# Exploring an antibody interface with ribosomal protein bS20

The target is small ribosomal subunit protein bS20 from the Terrabacteria group.

Target sequence: MPNIKQQEKRMRQSEKRRIRNKSRKTEIKTYVKHFDAALQRGDREESEALLNKAIRALDKAASDGIIHKNNAANRKSRLMHRYNRVS

Starting antibody Fv, numbered sequentially along each chain: VH: EVQLLESGGGLVQPGGSLRLSCAASGFNVYTSFMSWVRQAPGKGLEWVSSIGPYGSGQYYADSVKGRFTISRDNSKNTLYLQMNSLRAEDTAVYYCARHNNRIRGKPSYTTVWGQGTTVTVSS VL: QAVLTQPASLSASPGASASLTCTLRSGISVDLYYIYWYQQKPGSPPQYLLRYFSDSRKQQGSGVPSRFSGSKDASANAGILLISGLQSEDEADYYCMIHLEEPEVFGGGTKLTVL

Predicted structure:
Amino acid sequence: MPNIKQQEKRMRQSEKRRIRNKSRKTEIKTYVKHFDAALQRGDREESEALLNKAIRALDKAASDGIIHKNNAANRKSRLMHRYNRVS
Amino acid sequence: EVQLLESGGGLVQPGGSLRLSCAASGFNVYTSFMSWVRQAPGKGLEWVSSIGPYGSGQYYADSVKGRFTISRDNSKNTLYLQMNSLRAEDTAVYYCARHNNRIRGKPSYTTVWGQGTTVTVSS
Amino acid sequence: QAVLTQPASLSASPGASASLTCTLRSGISVDLYYIYWYQQKPGSPPQYLLRYFSDSRKQQGSGVPSRFSGSKDASANAGILLISGLQSEDEADYYCMIHLEEPEVFGGGTKLTVL
């Protein structure tokens, strides 16, 4: 039977993980928002840089188990299609 | 030659309204990313609002959301800023600006500014 | 925390160089964005100077002298406007700008004095 100190440690570690995972998802959302804005302005250099950053953040999140790999693959594909259609 | 000419500034009481106009020549407002940027006396530049080309969206600074409305009249080639519920903090010179990320179809950038129109919100 | 931070003032001698910095907030990497620079003289609207993304991806404004140039200091998370061969006419306010969710985010500006 786990003691009270061990149970408290598990709760603290679970909260740290939840906060980190939310921060990583927010980071991805921010890169995608900035990519969309750059794409709409026709700024190719910012669009490409932000696209690559978003792709890397999606891959990293999938590798770390924060999102499912199929989710990451689908989102990357949609971002790439949008970039390729205007570039 | 590209030109922007703002008008409609003036003295207004708090809570009042003004509509600023920016008459454009030498380019089409509808196909351009257009902005309003203001500068309070002795202060820096503060972005206020933008309207994207081809009806692609309107954007507002948090300080003006719900009070200001950006619009354009393509037949008059004119950009507008409707300012309602004006506050003393809205006192500034208001500039119209056009950003262009392509010049003659080539990737390039420039910003053209108007001369500004002064808005004073005072009791 | 401000999105873009510029020193309020800077002084430099005629003929010298001035290095004006534009530091981005933690969490916003300078490497991902064009840094736009504008000059404003008293009583006049701002004027576009240049934008800088990288040495291979940059663009000088029309009629802007080549002694104005852009760069980045990634370790400081900052854009830099370098003005070499300073002339008295370079005395002005200088603003940096980037595009984020908000289409335009300006720095607070730097007043450059040439003395």
């Amino acid at each position: 039977m786990p003691n009270i100190k061990q149970q408290e440690k598990r709760m603290r570690q679970s909260e740290k993980r939840r906060i980190r995972n939310k921060s990583r998802k927010t980071e991805i959302k921010t890169y995608v928002k900035h990519f969309d804005a750059a794409l709409q302005r026709g700024d190719r250099e910012e669009s490409e840089a932000l696209l690559n950053k978003a792709i890397r953040a999606l891959d990293k999140a999938a590798s770390d188990g924060i999102i499912h790999k199929n989710n990451a693959a689908n989102r990357k594909s949609r971002l790439m299609h949008r970039y390729n259609r205007v570039s | 030659e590209v030109q922007l000419l703002e008008s409609g500034g003036g003295l207004v009481q708090p809570g009042g309204s003004l509509r600023l106009s920016c008459a454009a020549s030498g380019f089409n407002v509808y196909t351009s990313f257009m902005s309003w940027v203001r500068q309070a006396p002795g202060k820096g530049l503060e972005w206020v609002s933008s309207i994207g080309p081809y009806g692609s969206g309107q954007y507002y600074a948090d300080s003006v959301k719900g009070r200001f409305t950006i619009s354009r009249d393509n037949s008059k080639n004119t950009l507008y800023l409707q300012m309602n519920s004006l506050r003393a903090e809205d006192t500034a010179v208001y500039y119209c600006a056009r950003h262009n990320n392509r010049i003659r179809g080539k990737p390039s950038y420039t910003t053209v500014w108007g001369q500004g129109t002064t808005v004073t919100v005072s009791s | 925390q401000a999105v873009l931070t510029q020193p309020a003032s800077l002084s430099a001698s005629p003929g010298a160089s001035a290095s004006l910095t534009c530091t981005l907030r933690s969490g916003i990497s300078v490497d991902l964005y064009y840094i736009y620079w504008y000059q404003q003289k008293p009583g006049s609207p701002p004027q576009y100077l240049l934008r800088y993304f990288s040495d291979s991806r940059k663009q000088q404004g029309s009629g802007v002298p080549s002694r104005f140039s852009g760069s980045k200091d990634a370790s400081a998370n900052a854009g830099i406007l370098l003005i070499s061969g300073l002339q008295s006419e370079d005395e002005a306010d200088y603003y940096c700008m980037i595009h984020l969710e908000e289409p335009e985010v300006f720095g607070g500006g730097t007043k450059l004095t040439v003395l």

However plausible they seem, all structures and binding effects described here are predictions, not measurements.

## Trial 1

VH Pro53 has no stable contact, while VL Glu101 rests against target Lys33 and His34 and forms a salt bridge with that lysine. Does VH P53L with VL E101D affect binding?

It seems to: predicted binding improves, and this design becomes the baseline. VH Leu53 reaches target Arg41 and Gly42, while the shorter VL Asp101 keeps only the salt bridge. The leucine's added surface may explain the gain, though neither edit is tested alone.

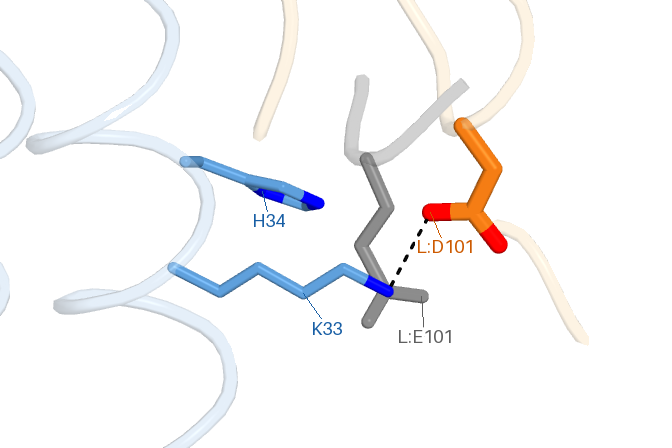
VL E101D beside target Lys33 and His34, with the old side chain gray, the new one orange and target residues blue. These views use one predicted model apiece and draw its polar contacts as dashes; the discussion ignores those that don't recur across predictions.

## Trial 2

VH Asn100 has no lasting contact, VH Tyr109 grazes target Asp43, and VL Tyr33 lies against target His34. Following VH N100Q/Y109N and VL Y33N, how does the binder compare with the baseline?

It is predicted to bind far worse, so the baseline stays. No reliable bound structure emerges. Removing two aromatic rings may cost too much packing, but no single edit can be blamed.

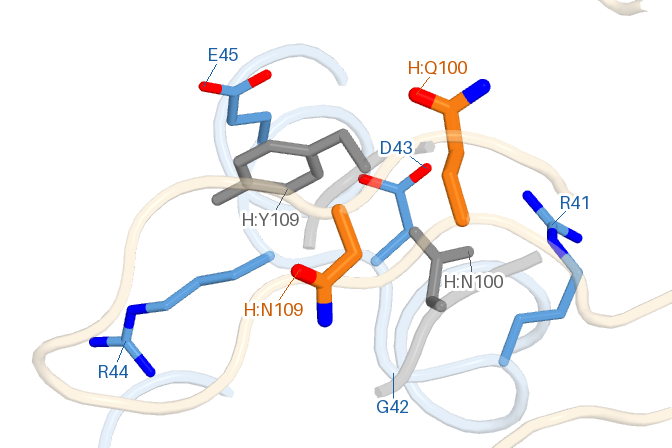
VH N100Q/Y109N with target Arg41 through Glu45.

## Trial 3

VH Leu53 covers target Arg41 and Gly42, and VL Tyr33 meets target His34. Does a variant with VH L53Y and VL Y33Q retain less affinity than the baseline?

Yes, its predicted affinity is far lower, and it is dropped. Its placement on the target is uncertain. The new VH tyrosine may be too bulky, although the VL edit could also contribute.

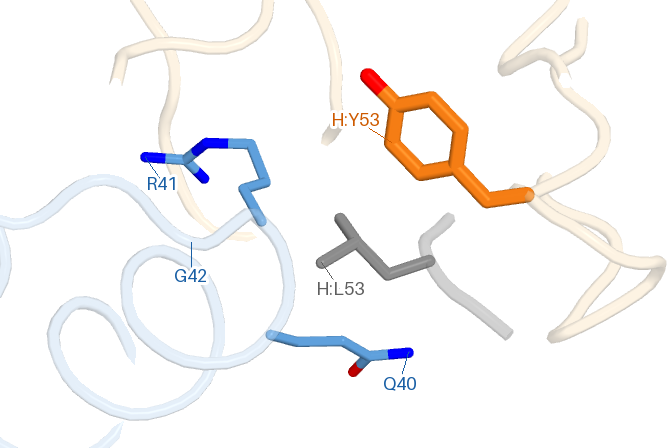
VH L53Y with target Gln40, Arg41 and Gly42.

## Trial 4

VH Leu53 sits on target Arg41 and Gly42, while VH Ser56 and Tyr109 only brush target Gln40 and Asp43, respectively. Does VH L53Q/S56K/Y109N affect binding?

It doesn't appear to in the prediction, and the baseline stands. VH Gln53 preserves the packing and hydrogen-bonds to the backbone of target Gly42. VH Lys56 and Asn109 find no regular partner, so small gains and losses may cancel.

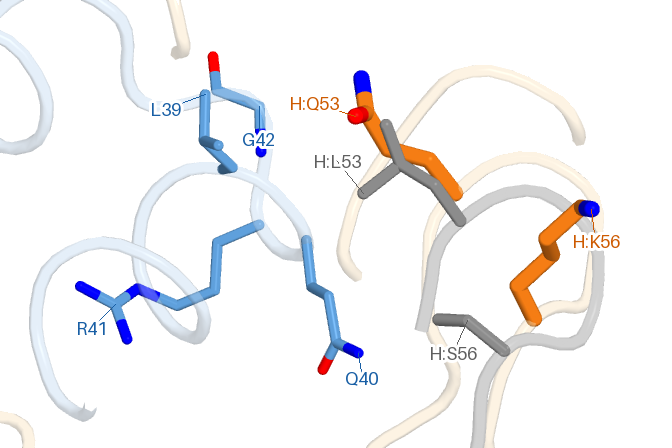
VH L53Q/S56K with target Leu39 through Gly42.

## Trial 5

VH Ser56 skims target Gln40, and VH Asn100 has no firm contact. VL Arg57 forms salt bridges with target Glu45 and Glu48 and lies against Glu48 and Ala49. Following VH S56G/N100G and VL R57Y, how does binding compare?

Modelled binding is comparable, and the edits are not kept. VL Tyr57 retains the packing and trades the salt bridges for a hydrogen bond to target Asn52, while the glycines add no contacts. Elsewhere, VL Leu32 gains target Thr30, but hydrogen bonds from VH Tyr59 to target Gln40 and VL Tyr36 to target Asp43 disappear. These exchanges may balance.

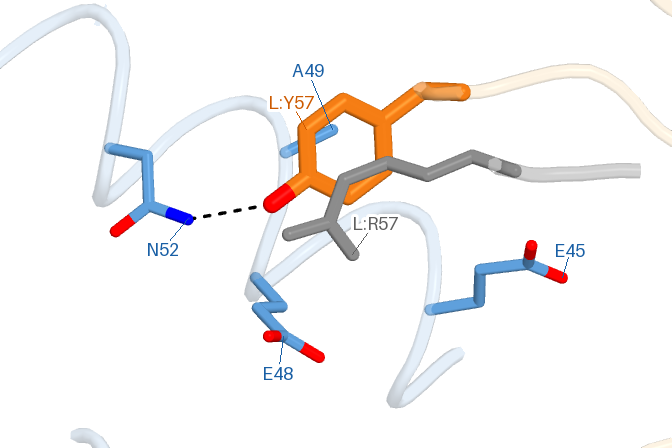
VL R57Y with target Glu45, Glu48, Ala49 and Asn52.

## Trial 6

VL Tyr33 touches target His34, and VL Tyr34 lies across target Glu45 and Glu46. Does the VL Y33Q/Y34K variant retain less affinity?

Yes, it is expected to retain far less, and it is set aside. No convincing complex is found. Lysine might look attractive beside glutamates, but its flexible chain may be a poor substitute for a ring, especially with the neighboring ring also gone.

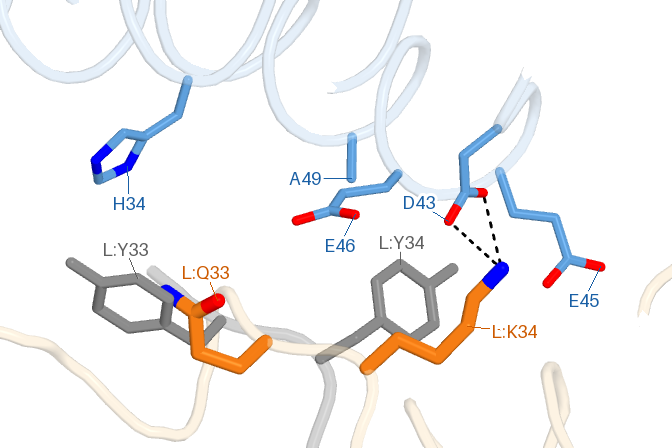
VL Y33Q/Y34K with target His34, Asp43, Glu45 and Glu46.

## Trial 7

VL Tyr33 contacts target His34, and framework residue VL Arg51 pairs with target Asp43. VL Arg57 engages target Glu45, Glu48 and Ala49. Does VL Y33S/R51K/R57Y alter binding?

Apparently not: computed binding is similar, and the baseline remains. VL Ser33 loses its contact, but VL Lys51 forms salt bridges with target Asp43 and Glu45. VL Tyr57 keeps the packing and hydrogen-bonds to target Glu48 and Asn52, and VL Phe53 gains target Leu50. The VL Tyr33 ring is dispensable here, perhaps because these contacts compensate.

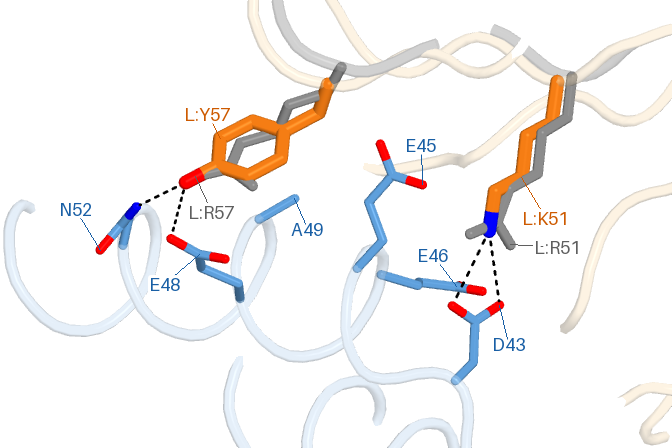
VL R51K/R57Y with target Asp43, Glu45, Glu48 and Asn52.

## Trial 8

VL Leu32 leans on target Tyr31, VL His99 on target Arg41, and VL Asp101 pairs with target Lys33. Following VL L32I/H99Y/D101E, how does the binder compare?

It is predicted to bind better and becomes the baseline. VL Ile32 spans target Tyr31, His34 and Lys53, and VL Tyr99 stays against target Arg41. The restored VL Glu101 adds packing to its salt bridge, and VL Arg57 gains a hydrogen bond to the backbone of target Glu45. A closer fit along the helices probably helps, but the edits cannot be separated.

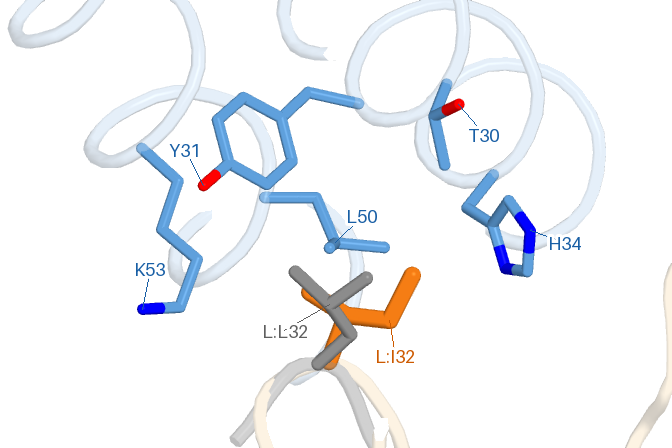
VL L32I with target Thr30, Tyr31, His34, Leu50 and Lys53.

## Trial 9

VH Tyr59 hydrogen-bonds to target Gln40, and VL Tyr99 rests on target Arg41. Does a variant with VH Y59A and VL Y99F hold less affinity?

No, predicted affinity is about the same, and the baseline is kept. VH Ala59 loses the hydrogen bond, and VH Asn100 loses a contact it has in the baseline with target Asp43. VL Phe99 still meets target Arg41, suggesting that the ring matters more than its hydroxyl.

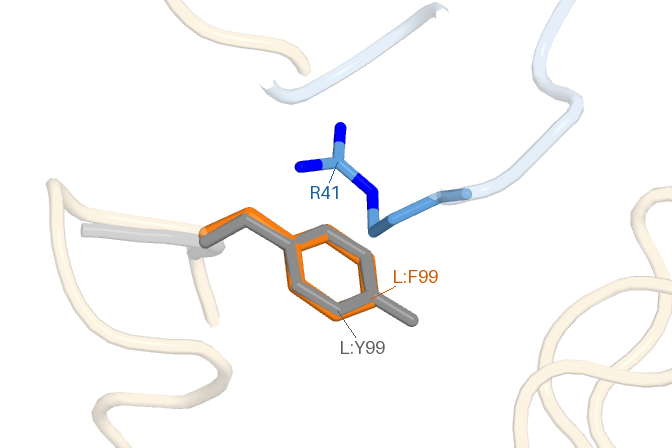
VL Y99F with target Arg41.

## Trial 10

VH Tyr59 bonds to target Gln40, while VL Tyr34 covers target Glu45 and Glu46. Following VH Y59R and VL Y34R, how does binding compare?

Computed binding is far worse, with no dependable arrangement on the target, and the edits are discarded. Since losing VH Tyr59 is tolerated in trial 9, suspicion falls on again replacing VL Tyr34 with a positive residue. The VH arginine could still do harm of its own.

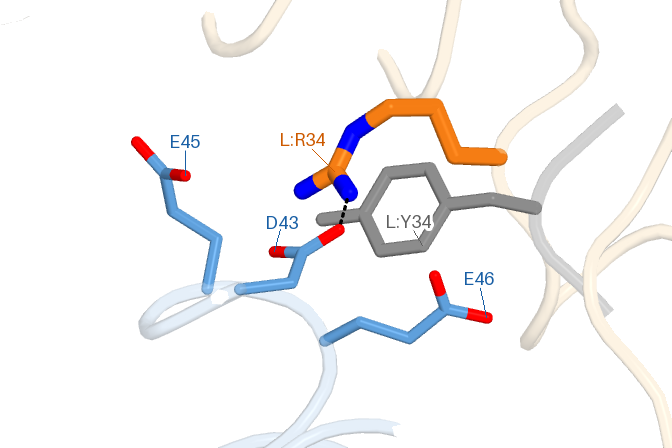
VL Y34R with target Asp43, Glu45 and Glu46.

## Trial 11

VH Phe33 touches target Arg41, VH Ile103 has no persistent contact, and VL Tyr34 lies on target Glu45 and Glu46. Does VH F33L/I103T with VL Y34F affect binding?

It seems to: modelled binding improves, making this the baseline. VH Leu33 and VL Phe34 keep the same partners, and VH Thr103 remains unengaged. VL Glu101 gains a backbone hydrogen bond to target Arg41, while VH Leu53 loses target Gly42 and VH Asn100 loses target Asp43. These contacts do not clearly explain the gain.

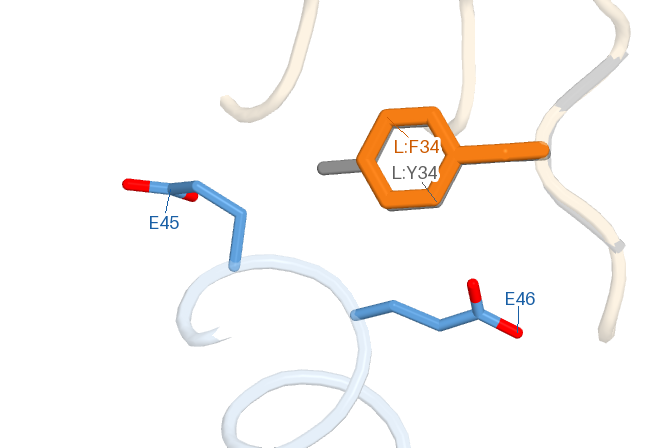
VL Y34F with target Glu45 and Glu46.

## Trial 12

VH Arg102 sits near target Arg44, another positive charge, and VL Tyr33 touches target His34. Does a variant with VH R102F and VL Y33M retain less affinity?

No, its expected affinity is similar, and the baseline holds. VH Phe102 settles against target Gly42, and VL Met33 maintains contact with target His34. Any repulsion between the arginines may be weak, or its relief may be offset by the VL edit.

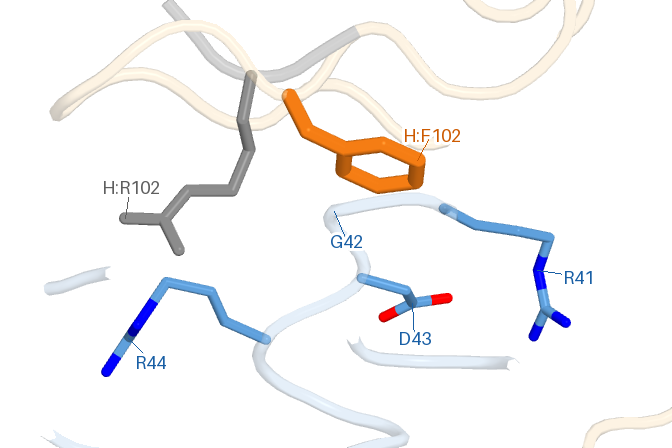
VH R102F with target Arg41 through Arg44.

## Trial 13

VH Lys106 and VL Pro103 lack stable contacts, whereas VL Arg57 holds target Glu45, Glu48 and Ala49. Does VH K106R with VL R57Y/P103I change binding?

The prediction suggests not, so nothing is carried forward. VH Arg106 and VL Ile103 stay unengaged. VL Tyr57 covers the arginine's former partners and hydrogen-bonds to target Asn52. VL Arg51 picks up a salt bridge with target Glu45 and VL Phe53 reaches target Leu50, plausibly offsetting the lost charge pairs.

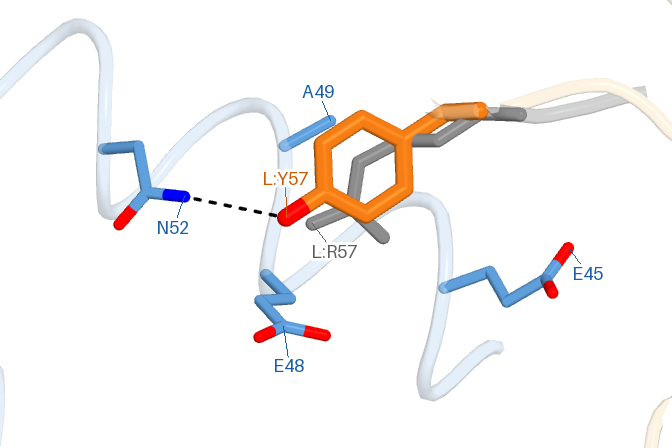
VL R57Y with target Glu45, Glu48, Ala49 and Asn52.

## Trial 14

VH Leu53 contacts target Arg41, and VL Phe53 lies on target Ala49 and Lys53. VL Glu101 engages target Lys33 and Arg41. Following VH L53Y and VL F53V/E101D, how does the binder compare?

It is predicted to bind far worse and is rejected, leaving no trustworthy contacts to inspect. VL Asp101 is tolerated in trial 1, so likelier causes are crowding by VH Tyr53, echoing trial 3, or loss of the VL Phe53 ring.

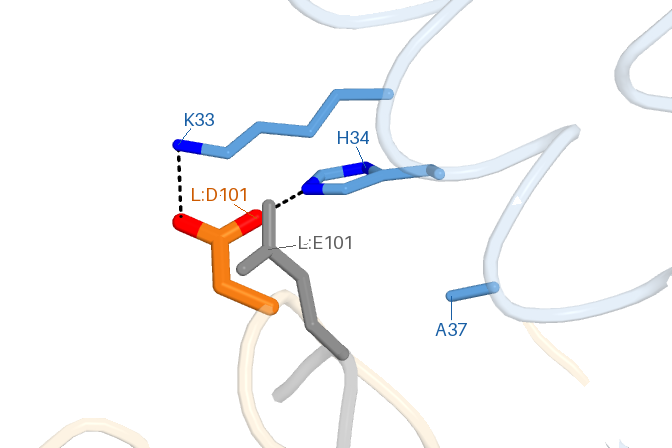
VL E101D with target Lys33, His34 and Ala37.

## Trial 15

VH Arg102 lies near target Arg44, VL Arg57 engages target Glu45, Glu48 and Ala49, and VL Glu102 has no settled partner. Does a variant with VH R102L and VL R57Y/E102N retain less affinity?

No, computed affinity is about equal, and the baseline stays. VH Leu102 grazes target Gly42, and VL Asn102 brushes target Gln40. VL Tyr57 covers the same patch and hydrogen-bonds to target Glu48 and Asn52, while VL Arg51 and Phe53 repeat their gains from trial 13. The tyrosine again looks like an even trade.

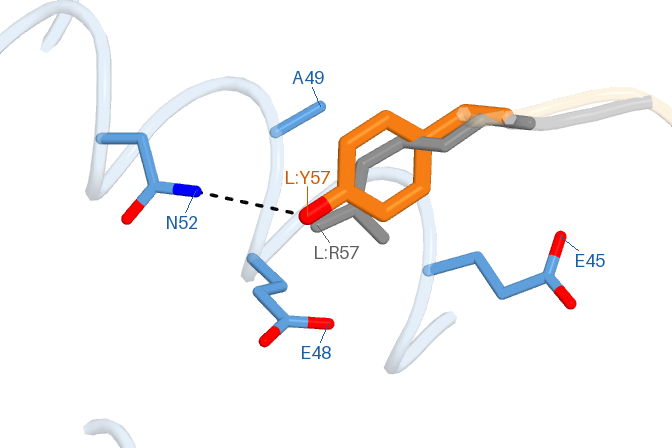
VL R57Y with target Glu45, Glu48, Ala49 and Asn52.

## What the predictions favor

The best design comes from trial 11 and is predicted to bind far better than the start. It carries VH F33L/P53L/I103T and VL L32I/Y34F/H99Y.

Its sequence: VH: EVQLLESGGGLVQPGGSLRLSCAASGFNVYTSLMSWVRQAPGKGLEWVSSIGLYGSGQYYADSVKGRFTISRDNSKNTLYLQMNSLRAEDTAVYYCARHNNRTRGKPSYTTVWGQGTTVTVSS VL: QAVLTQPASLSASPGASASLTCTLRSGISVDIYFIYWYQQKPGSPPQYLLRYFSDSRKQQGSGVPSRFSGSKDASANAGILLISGLQSEDEADYYCMIYLEEPEVFGGGTKLTVL

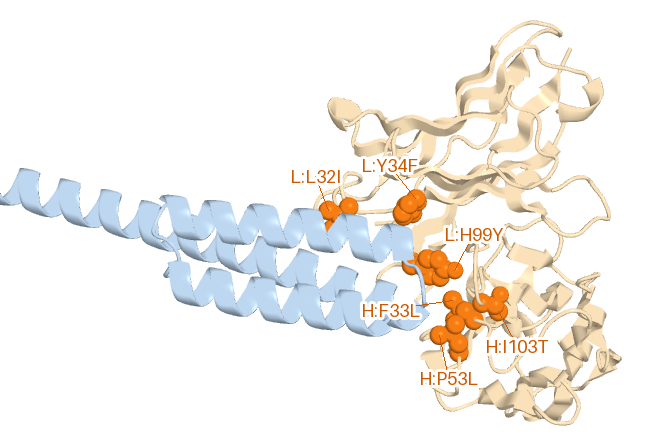
The final complex, with the target pale blue, the binder pale orange and side chains that differ from the start as orange spheres.

The predictions favor nonpolar and aromatic packing, even against charged target residues. VH Leu33, VH Leu53 and a ring at VL position 99 surround target Arg41. VL Phe34 covers target Glu45 and Glu46, while VL Ile32 and Phe53 fit against the helices around target Tyr31, Ala49 and Lys53.

Complementary charges complete the favored interface: VL Glu101 with target Lys33, VL Asp31 with target Lys53, and arginine or lysine at VL position 51 with target Asp43. VL position 57 accepts arginine or tyrosine, and VL position 33 tolerates methionine or serine in the combinations tried.

The predictions argue against lysine or arginine at VL position 34 and tyrosine at VH position 53. They also counsel caution with asparagine or glutamine at VL position 33 and with shrinking VL Phe53, although each of these edits is seen only alongside others.